The target is a bacteriocin immunity protein from Bacillota.

Target sequence: MTKYYLKMDNIMKNMFVVALNDELQAQSEQDECLEETKALLKKVSEYDLAQKRLQITAGEQRQIRKALNRLRSKYLAAGRYSDGIDKIIIQVAKLNTTRHMFW

Starting binder sequence: SEEEKKIEREARKLRREIRETAKEVRGKISEKELKEIERKLDEVVDKVAKSKDPKKLFKYVWLAIKDLKDGMFDAVIRRIEDLLKKAQ

The two are predicted to dock like this:
């Protein structure tokens, strides 16, 4: 199982918690991903920022991106700016890139 | 100029990645919707390459392609709309 190490700060942690909680609330009790979302939310919520890097799997990376994109859509629908979410999505998306796709 | 050559090289790379990704996700979305996404991504690449700051915007084209690869189709559509606005 491939593991990635994400550099974490308080802003990113809080954004992940908000996004994952929102995703969890949107999921039905019968959603097969429900338990995975709960587990990831707990893992991020309990992450100690003194450790500086959060260890995640490829599946967890995709879950975080899905939740962030969902939150982004809500921001845009409410007329809010998405710049902060976009920056974080890029940071998460870069983790499993085996080569630099740009400049 | 050298900068223009780098922009053109990146645009060609992104177009190739769009084609490869479309092959990978065929069957996961209707052919009509996939063709429209491909067409819009091609337009996005062209407009971003001609925009004021291609380097800043190219990373979000890459992000859209990655979201497409991972089946996040709503995110792709939203990203395309944003990029077309920003690239004018």

All structures here are models, and every effect on binding comes from a calculation rather than an experiment.

## Round 1: Y60→A

Binder Y60, on helix 3, packs against target D86 and I90. Cutting it back to alanine is predicted to be very harmful, and the starting design remains the reference. The variant has no reliable docked pose, probably because a methyl group cannot cover the surface that the ring did.

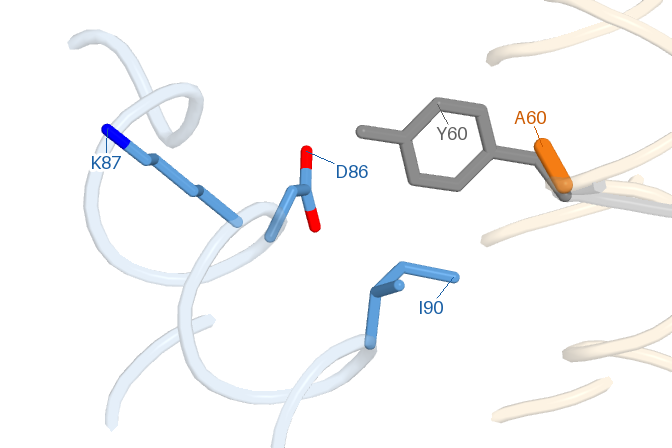
Y60→A near target D86, K87 and I90, with the old side chain in gray, the new one in orange and target residues in blue. The close-ups each come from a single predicted structure, whose polar contacts are dashed; only those that persist from model to model count as bonds in the text.

## Round 2: D67→E

On the same binder helix, D67 forms a salt bridge with target R65. With glutamate there, predicted affinity decreases sharply. The complex can no longer be modelled with confidence. Since the charge is unchanged, the extra methylene may put the carboxylate out of position.

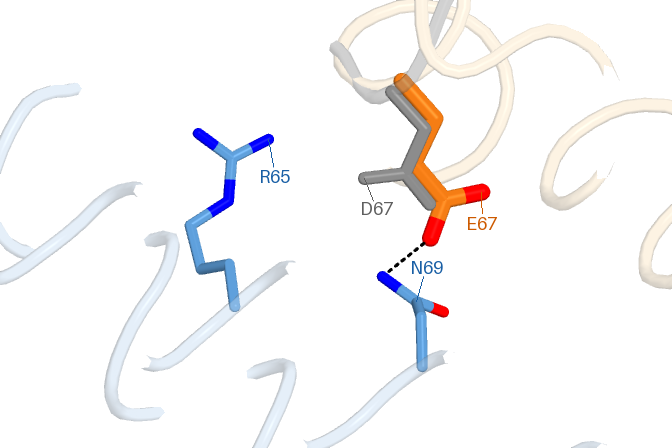
D67→E beside target R65 and N69.

## Round 3: K13→E

Binder K13, on helix 1, only grazes target H100. The charge reversal is computed to be favorable, and this variant becomes the reference. E13 makes no lasting target contact, so the contacts do not explain the gain. A more negative binder might suit the target's many basic residues.

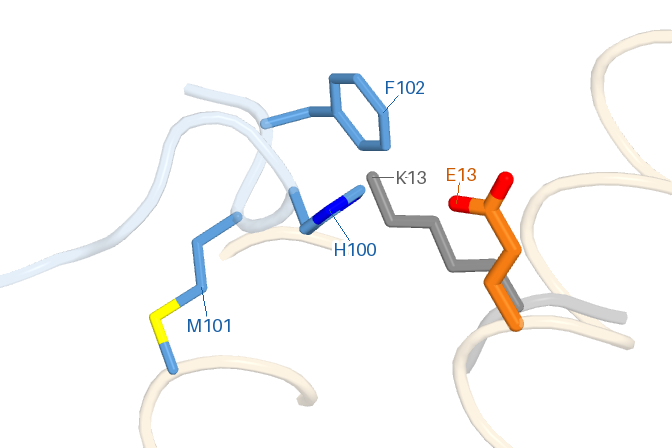
K13→E near target H100, M101 and F102.

## Round 4: M72→N

M72 sits in the binder loop between helices 3 and 4, resting on target R65 and K66. The asparagine variant ranks far worse and is dropped. Its placement on the target is uncertain. Methionine can lie along the hydrocarbon stems of arginine and lysine, which a short polar amide probably cannot do.

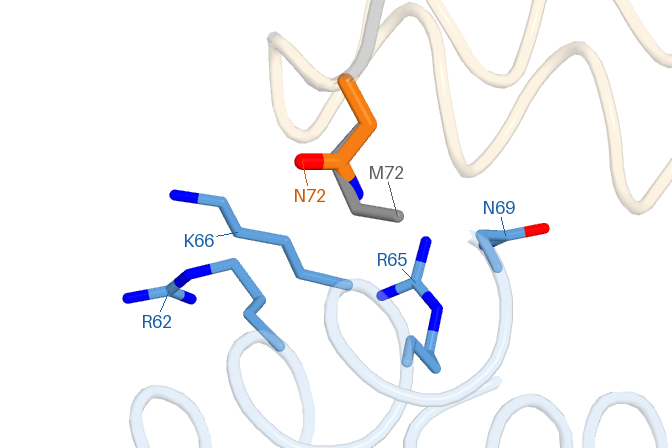
M72→N with target R62, R65, K66 and N69.

## Round 5: K59→Q

In the reference, K59 on binder helix 3 leans on target W103. Predicted affinity increases with glutamine, and the swap is carried forward. Q59 packs against target I90 and F102, while binder D67 gains a hydrogen bond to target N69. A neutral side chain may sit more comfortably than a charged one among these hydrophobic groups.

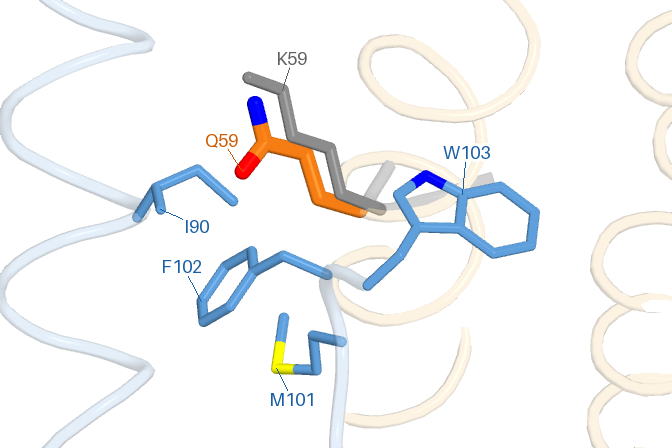
K59→Q among target I90, M101, F102 and W103.

## Round 6: E13→D + K66→E + D67→S

Binder E13 has no steady partner. Binder K66, on helix 3, packs on target R65 and A93 and hydrogen-bonds to N96, despite sharing R65's charge. Binder D67 engages target R65 and N69. Together the swaps are computed to be strongly unfavorable, so none is kept. No dependable pose emerges. Losing the D67 salt bridge is a plausible cause, but the three effects cannot be separated.

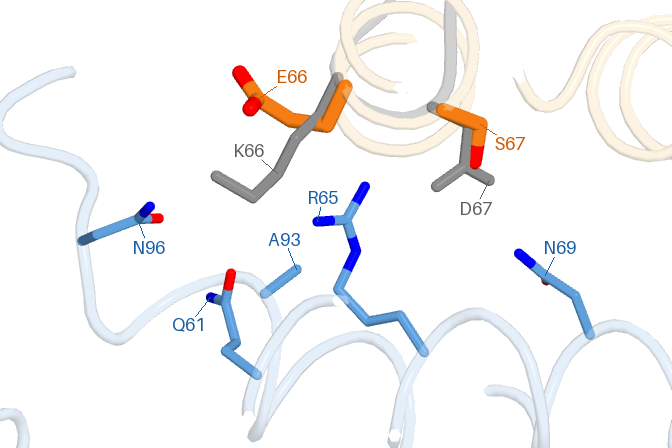
K66→E and D67→S near target R65, N69, A93 and N96.

## Round 7: R79→Q

R79, on binder helix 4, forms a salt bridge with target D86 and packs against the similarly charged target R72. Glutamine is predicted to be very harmful, leaving the reference as it was. Q79 hydrogen-bonds to target R72, but the bridge is gone. Binder Q59 and L63 also lose target I90, and binder D67 loses N69. The bridge seems to be worth more than relief from charge repulsion.

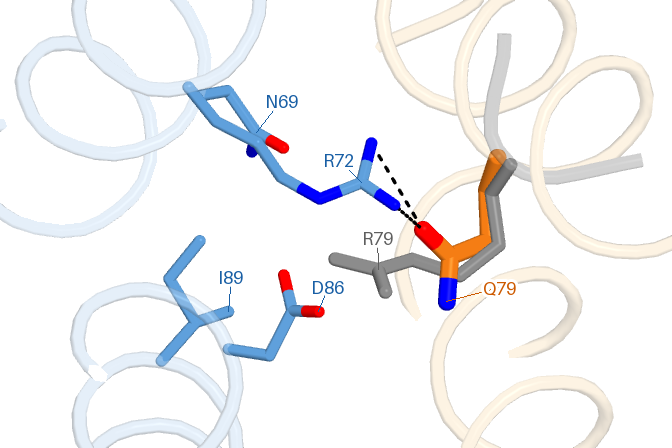
R79→Q with target N69, R72, D86 and I89.

## Round 8: L63→F

Binder L63, on helix 3, packs against target I89 and I90. Phenylalanine ranks much worse and is discarded. The model finds no convincing way to dock it, suggesting that this hydrophobic patch lacks room for a rigid ring.

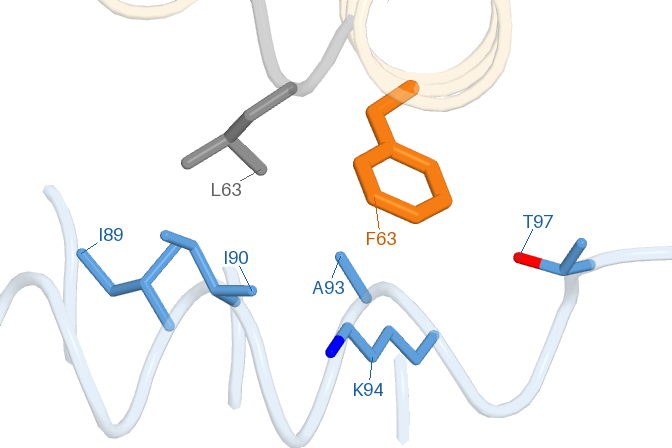
L63→F facing target I89, I90 and A93.

## Round 9: Y60→E

Here an acid replaces the binder tyrosine that covers target D86 and I90. Predicted affinity decreases, and Y60 stays. E60 forms a salt bridge with target R72, and binder K86 gains one with target D86. However, E60 lies near the negative D86 and gives up the packing on I90. The new bridges may partly make up for the ring, which would explain a milder loss than with alanine.

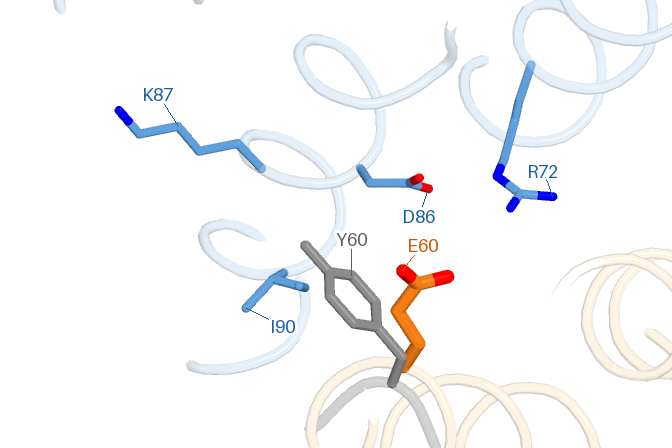
Y60→E near target R72, D86, K87 and I90.

## Round 10: L14→F + L63→V + D82→S

Binder L14, on helix 1, has no steady target contact, and L63 rests on target I89 and I90. D82, on binder helix 4, forms a salt bridge with target R72 but is close to the acidic target D86. The combination ranks better and becomes the reference.

F14 likewise has no steady contact, V63 keeps both isoleucines, and S82 hydrogen-bonds to target R72. Binder E10, K55 and F58 stop packing on target W103. Serine may ease repulsion from D86, and valine may fit more neatly, but no single swap can be credited.

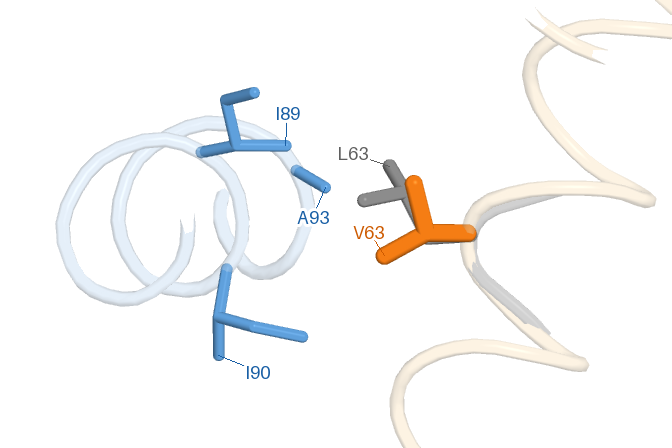
L63→V against target I89, I90 and A93.

## Round 11: R79→F

Binder R79 still lies along target R72 and bridges to D86. Phenylalanine is computed to be highly unfavorable and is not adopted. F79 packs on target R72 and I89. Binder Q59 gains target I90 and K94, and Y60 gains a hydrogen bond to target D86. Meanwhile binder V63, D67 and M72 lose target I89, N69 and K66, respectively. As with glutamine, the new contacts apparently cannot replace the salt bridge.

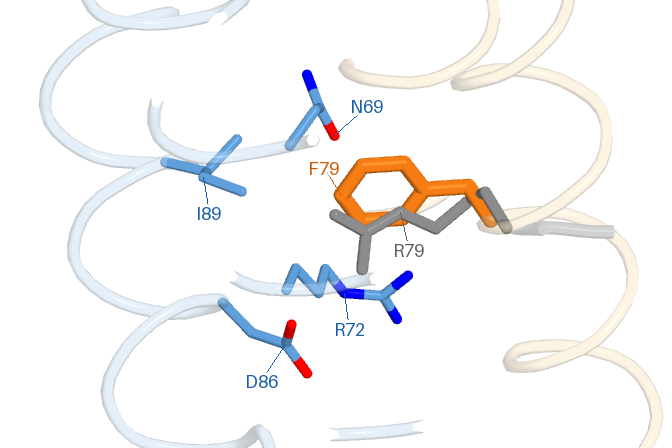
R79→F with target N69, R72, D86 and I89.

## Round 12: A75→H

A75, on binder helix 4, packs against target N69. Histidine brings a large decrease in predicted affinity, so alanine stays. H75 still touches N69, and binder E10, Q59 and W62 gain packing on target W103, I90 and K94, respectively. These contacts do not account for the loss, though the larger side chain may keep the helix from seating closely.

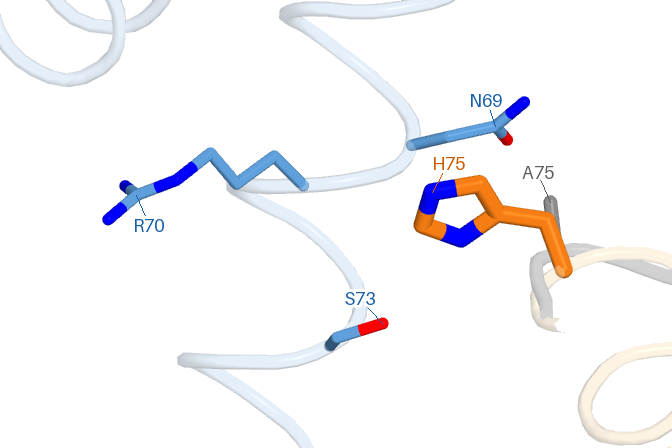
A75→H beside target N69, R70 and S73.

## Round 13: E13→D + V63→D + D67→L

Binder E13 has no regular partner, V63 sits on target I89 and I90, and D67 pairs with target R65 and N69. This set is predicted to be very harmful and is left behind. No trustworthy pose results. A charge facing two isoleucines and a hydrocarbon facing polar partners both look mismatched, although neither is tested alone.

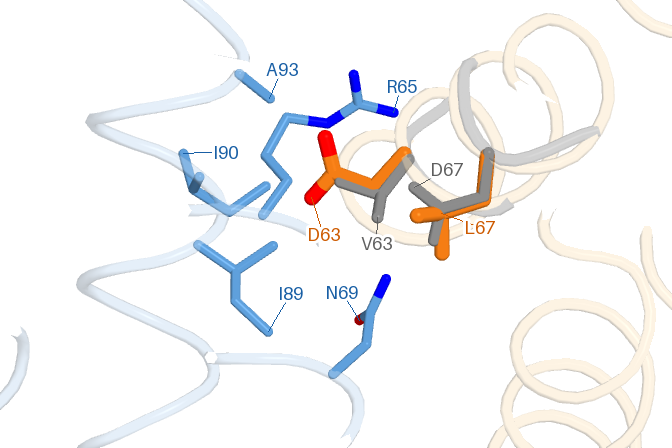
V63→D and D67→L near target R65, N69, I89 and I90.

## Round 14: V63→F

A ring now replaces the binder valine that packs on target I89 and I90. The variant ranks far worse than the reference, which is retained. Docking is again uncertain, as it was for L63→F. The same result in two backgrounds supports a limit on size or shape here.

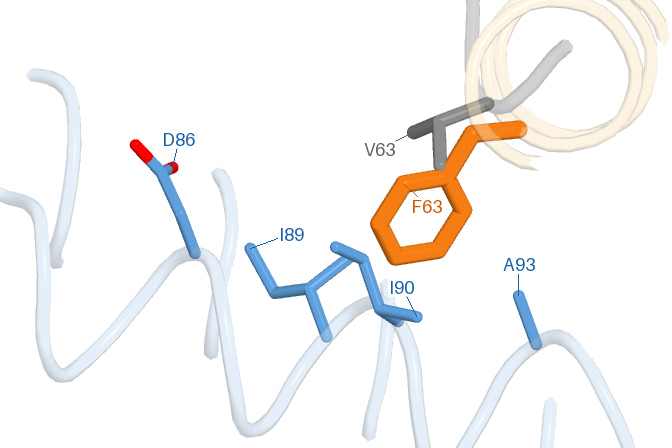
V63→F facing target D86, I89, I90 and A93.

## Round 15: K66→R

Binder K66 packs on target R65 and A93 and hydrogen-bonds to N96. This conservative swap is computed to be unfavorable, and lysine is kept. Binder R66 retains N96 and adds hydrogen bonds to target Q61 and, through the backbone, R65, while binder K55 regains target W103. Packing on target A93 disappears, however, and the like charge near R65 remains. The slimmer lysine may simply fit better.

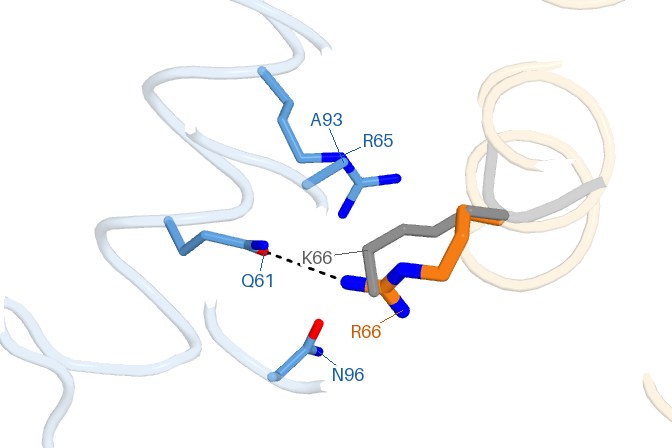
K66→R among target Q61, R65, A93 and N96.

## Round 16: Y60→E + M72→K + R79→F

Binder Y60 covers target D86 and I90, M72 rests on target R65 and K66, and R79 contacts target R72 and D86. With all three replaced, predicted affinity decreases steeply, and the reference stands. The variant cannot be placed reliably. Y60→E and R79→F each ranked worse alone, and M72→K would add a positive charge beside two basic residues, though its own share is unknown.

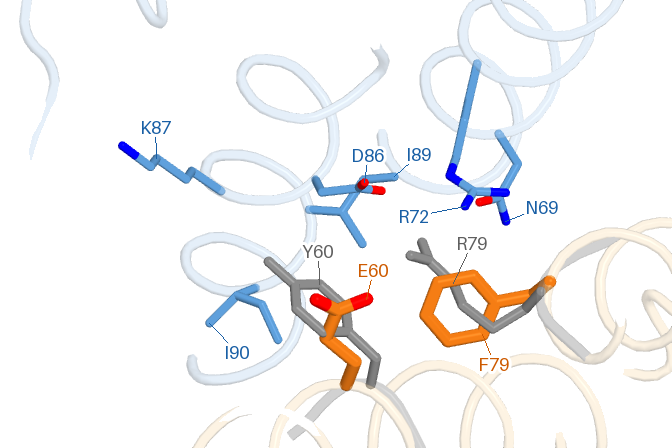
R79→F and Y60→E near target R72, D86, I89 and I90.

## Round 17: E13→V + K66→M + R79→Y

Binder E13 lacks a steady contact, K66 engages target R65, A93 and N96, and R79 lies on target R72 while bridging to D86. The trio ranks much worse and is not carried forward.

V13 packs on target H100, M66 only brushes target R65 and N96, and Y79 packs on target R72. Binder K6, E10 and K55 gain target W103, while binder M72 loses R65. The missing D86 bridge fits the earlier results at position 79, but the other swaps may contribute.

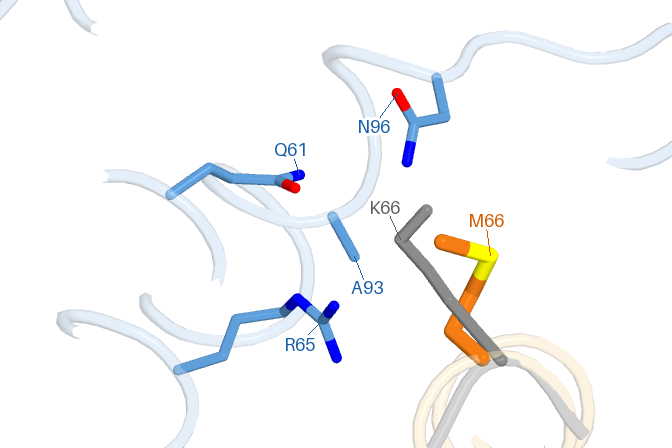
K66→M with target Q61, R65, A93 and N96.

## The resulting design

The best design comes from round 10 and carries K13→E + L14→F + K59→Q + L63→V + D82→S. It ranks far better than the start, and its interface is predicted with confidence.

Final binder sequence: SEEEKKIEREAREFRREIRETAKEVRGKISEKELKEIERKLDEVVDKVAKSKDPKKLFQYVWVAIKDLKDGMFDAVIRRIESLLKKAQ

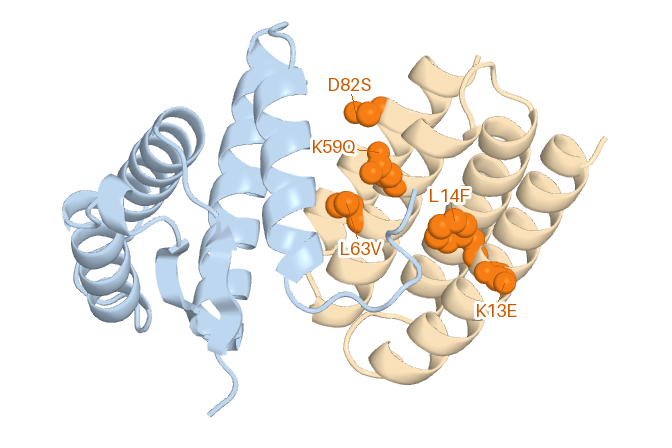
The whole final complex, with the target in pale blue, the binder in pale orange and side chains that differ from the start as orange spheres.

## What this target wants

The modelled interface rests on binder helices 3 and 4 and the loop between them. Against target I89 and I90, the predictions favor tyrosine at binder position 60 and a modest aliphatic residue, valine or leucine, at 63. Nearby, they prefer glutamine to lysine at 59. Binder W62 packs on target A93, T97 and W103, but is untested.

Around target R65, they favor aspartate at binder position 67, lysine at 66 and methionine at 72. Binder D70, also untested, supplies another salt bridge to R65. On helix 4, they favor a small residue at 75, facing target N69, and arginine at 79 to pair with target D86. Serine at 82 and phenylalanine at 14 are supported only as part of a combination, while glutamate at 13 is preferred to lysine without a steady contact.

The predictions argue against removing the ring at 60, adding one at 63 or 75, putting asparagine at 72, or giving up the salt bridge at 79. Even the like-for-like swaps at 66 and 67 rank worse, and extra contacts with target W103 are no guarantee of higher predicted affinity.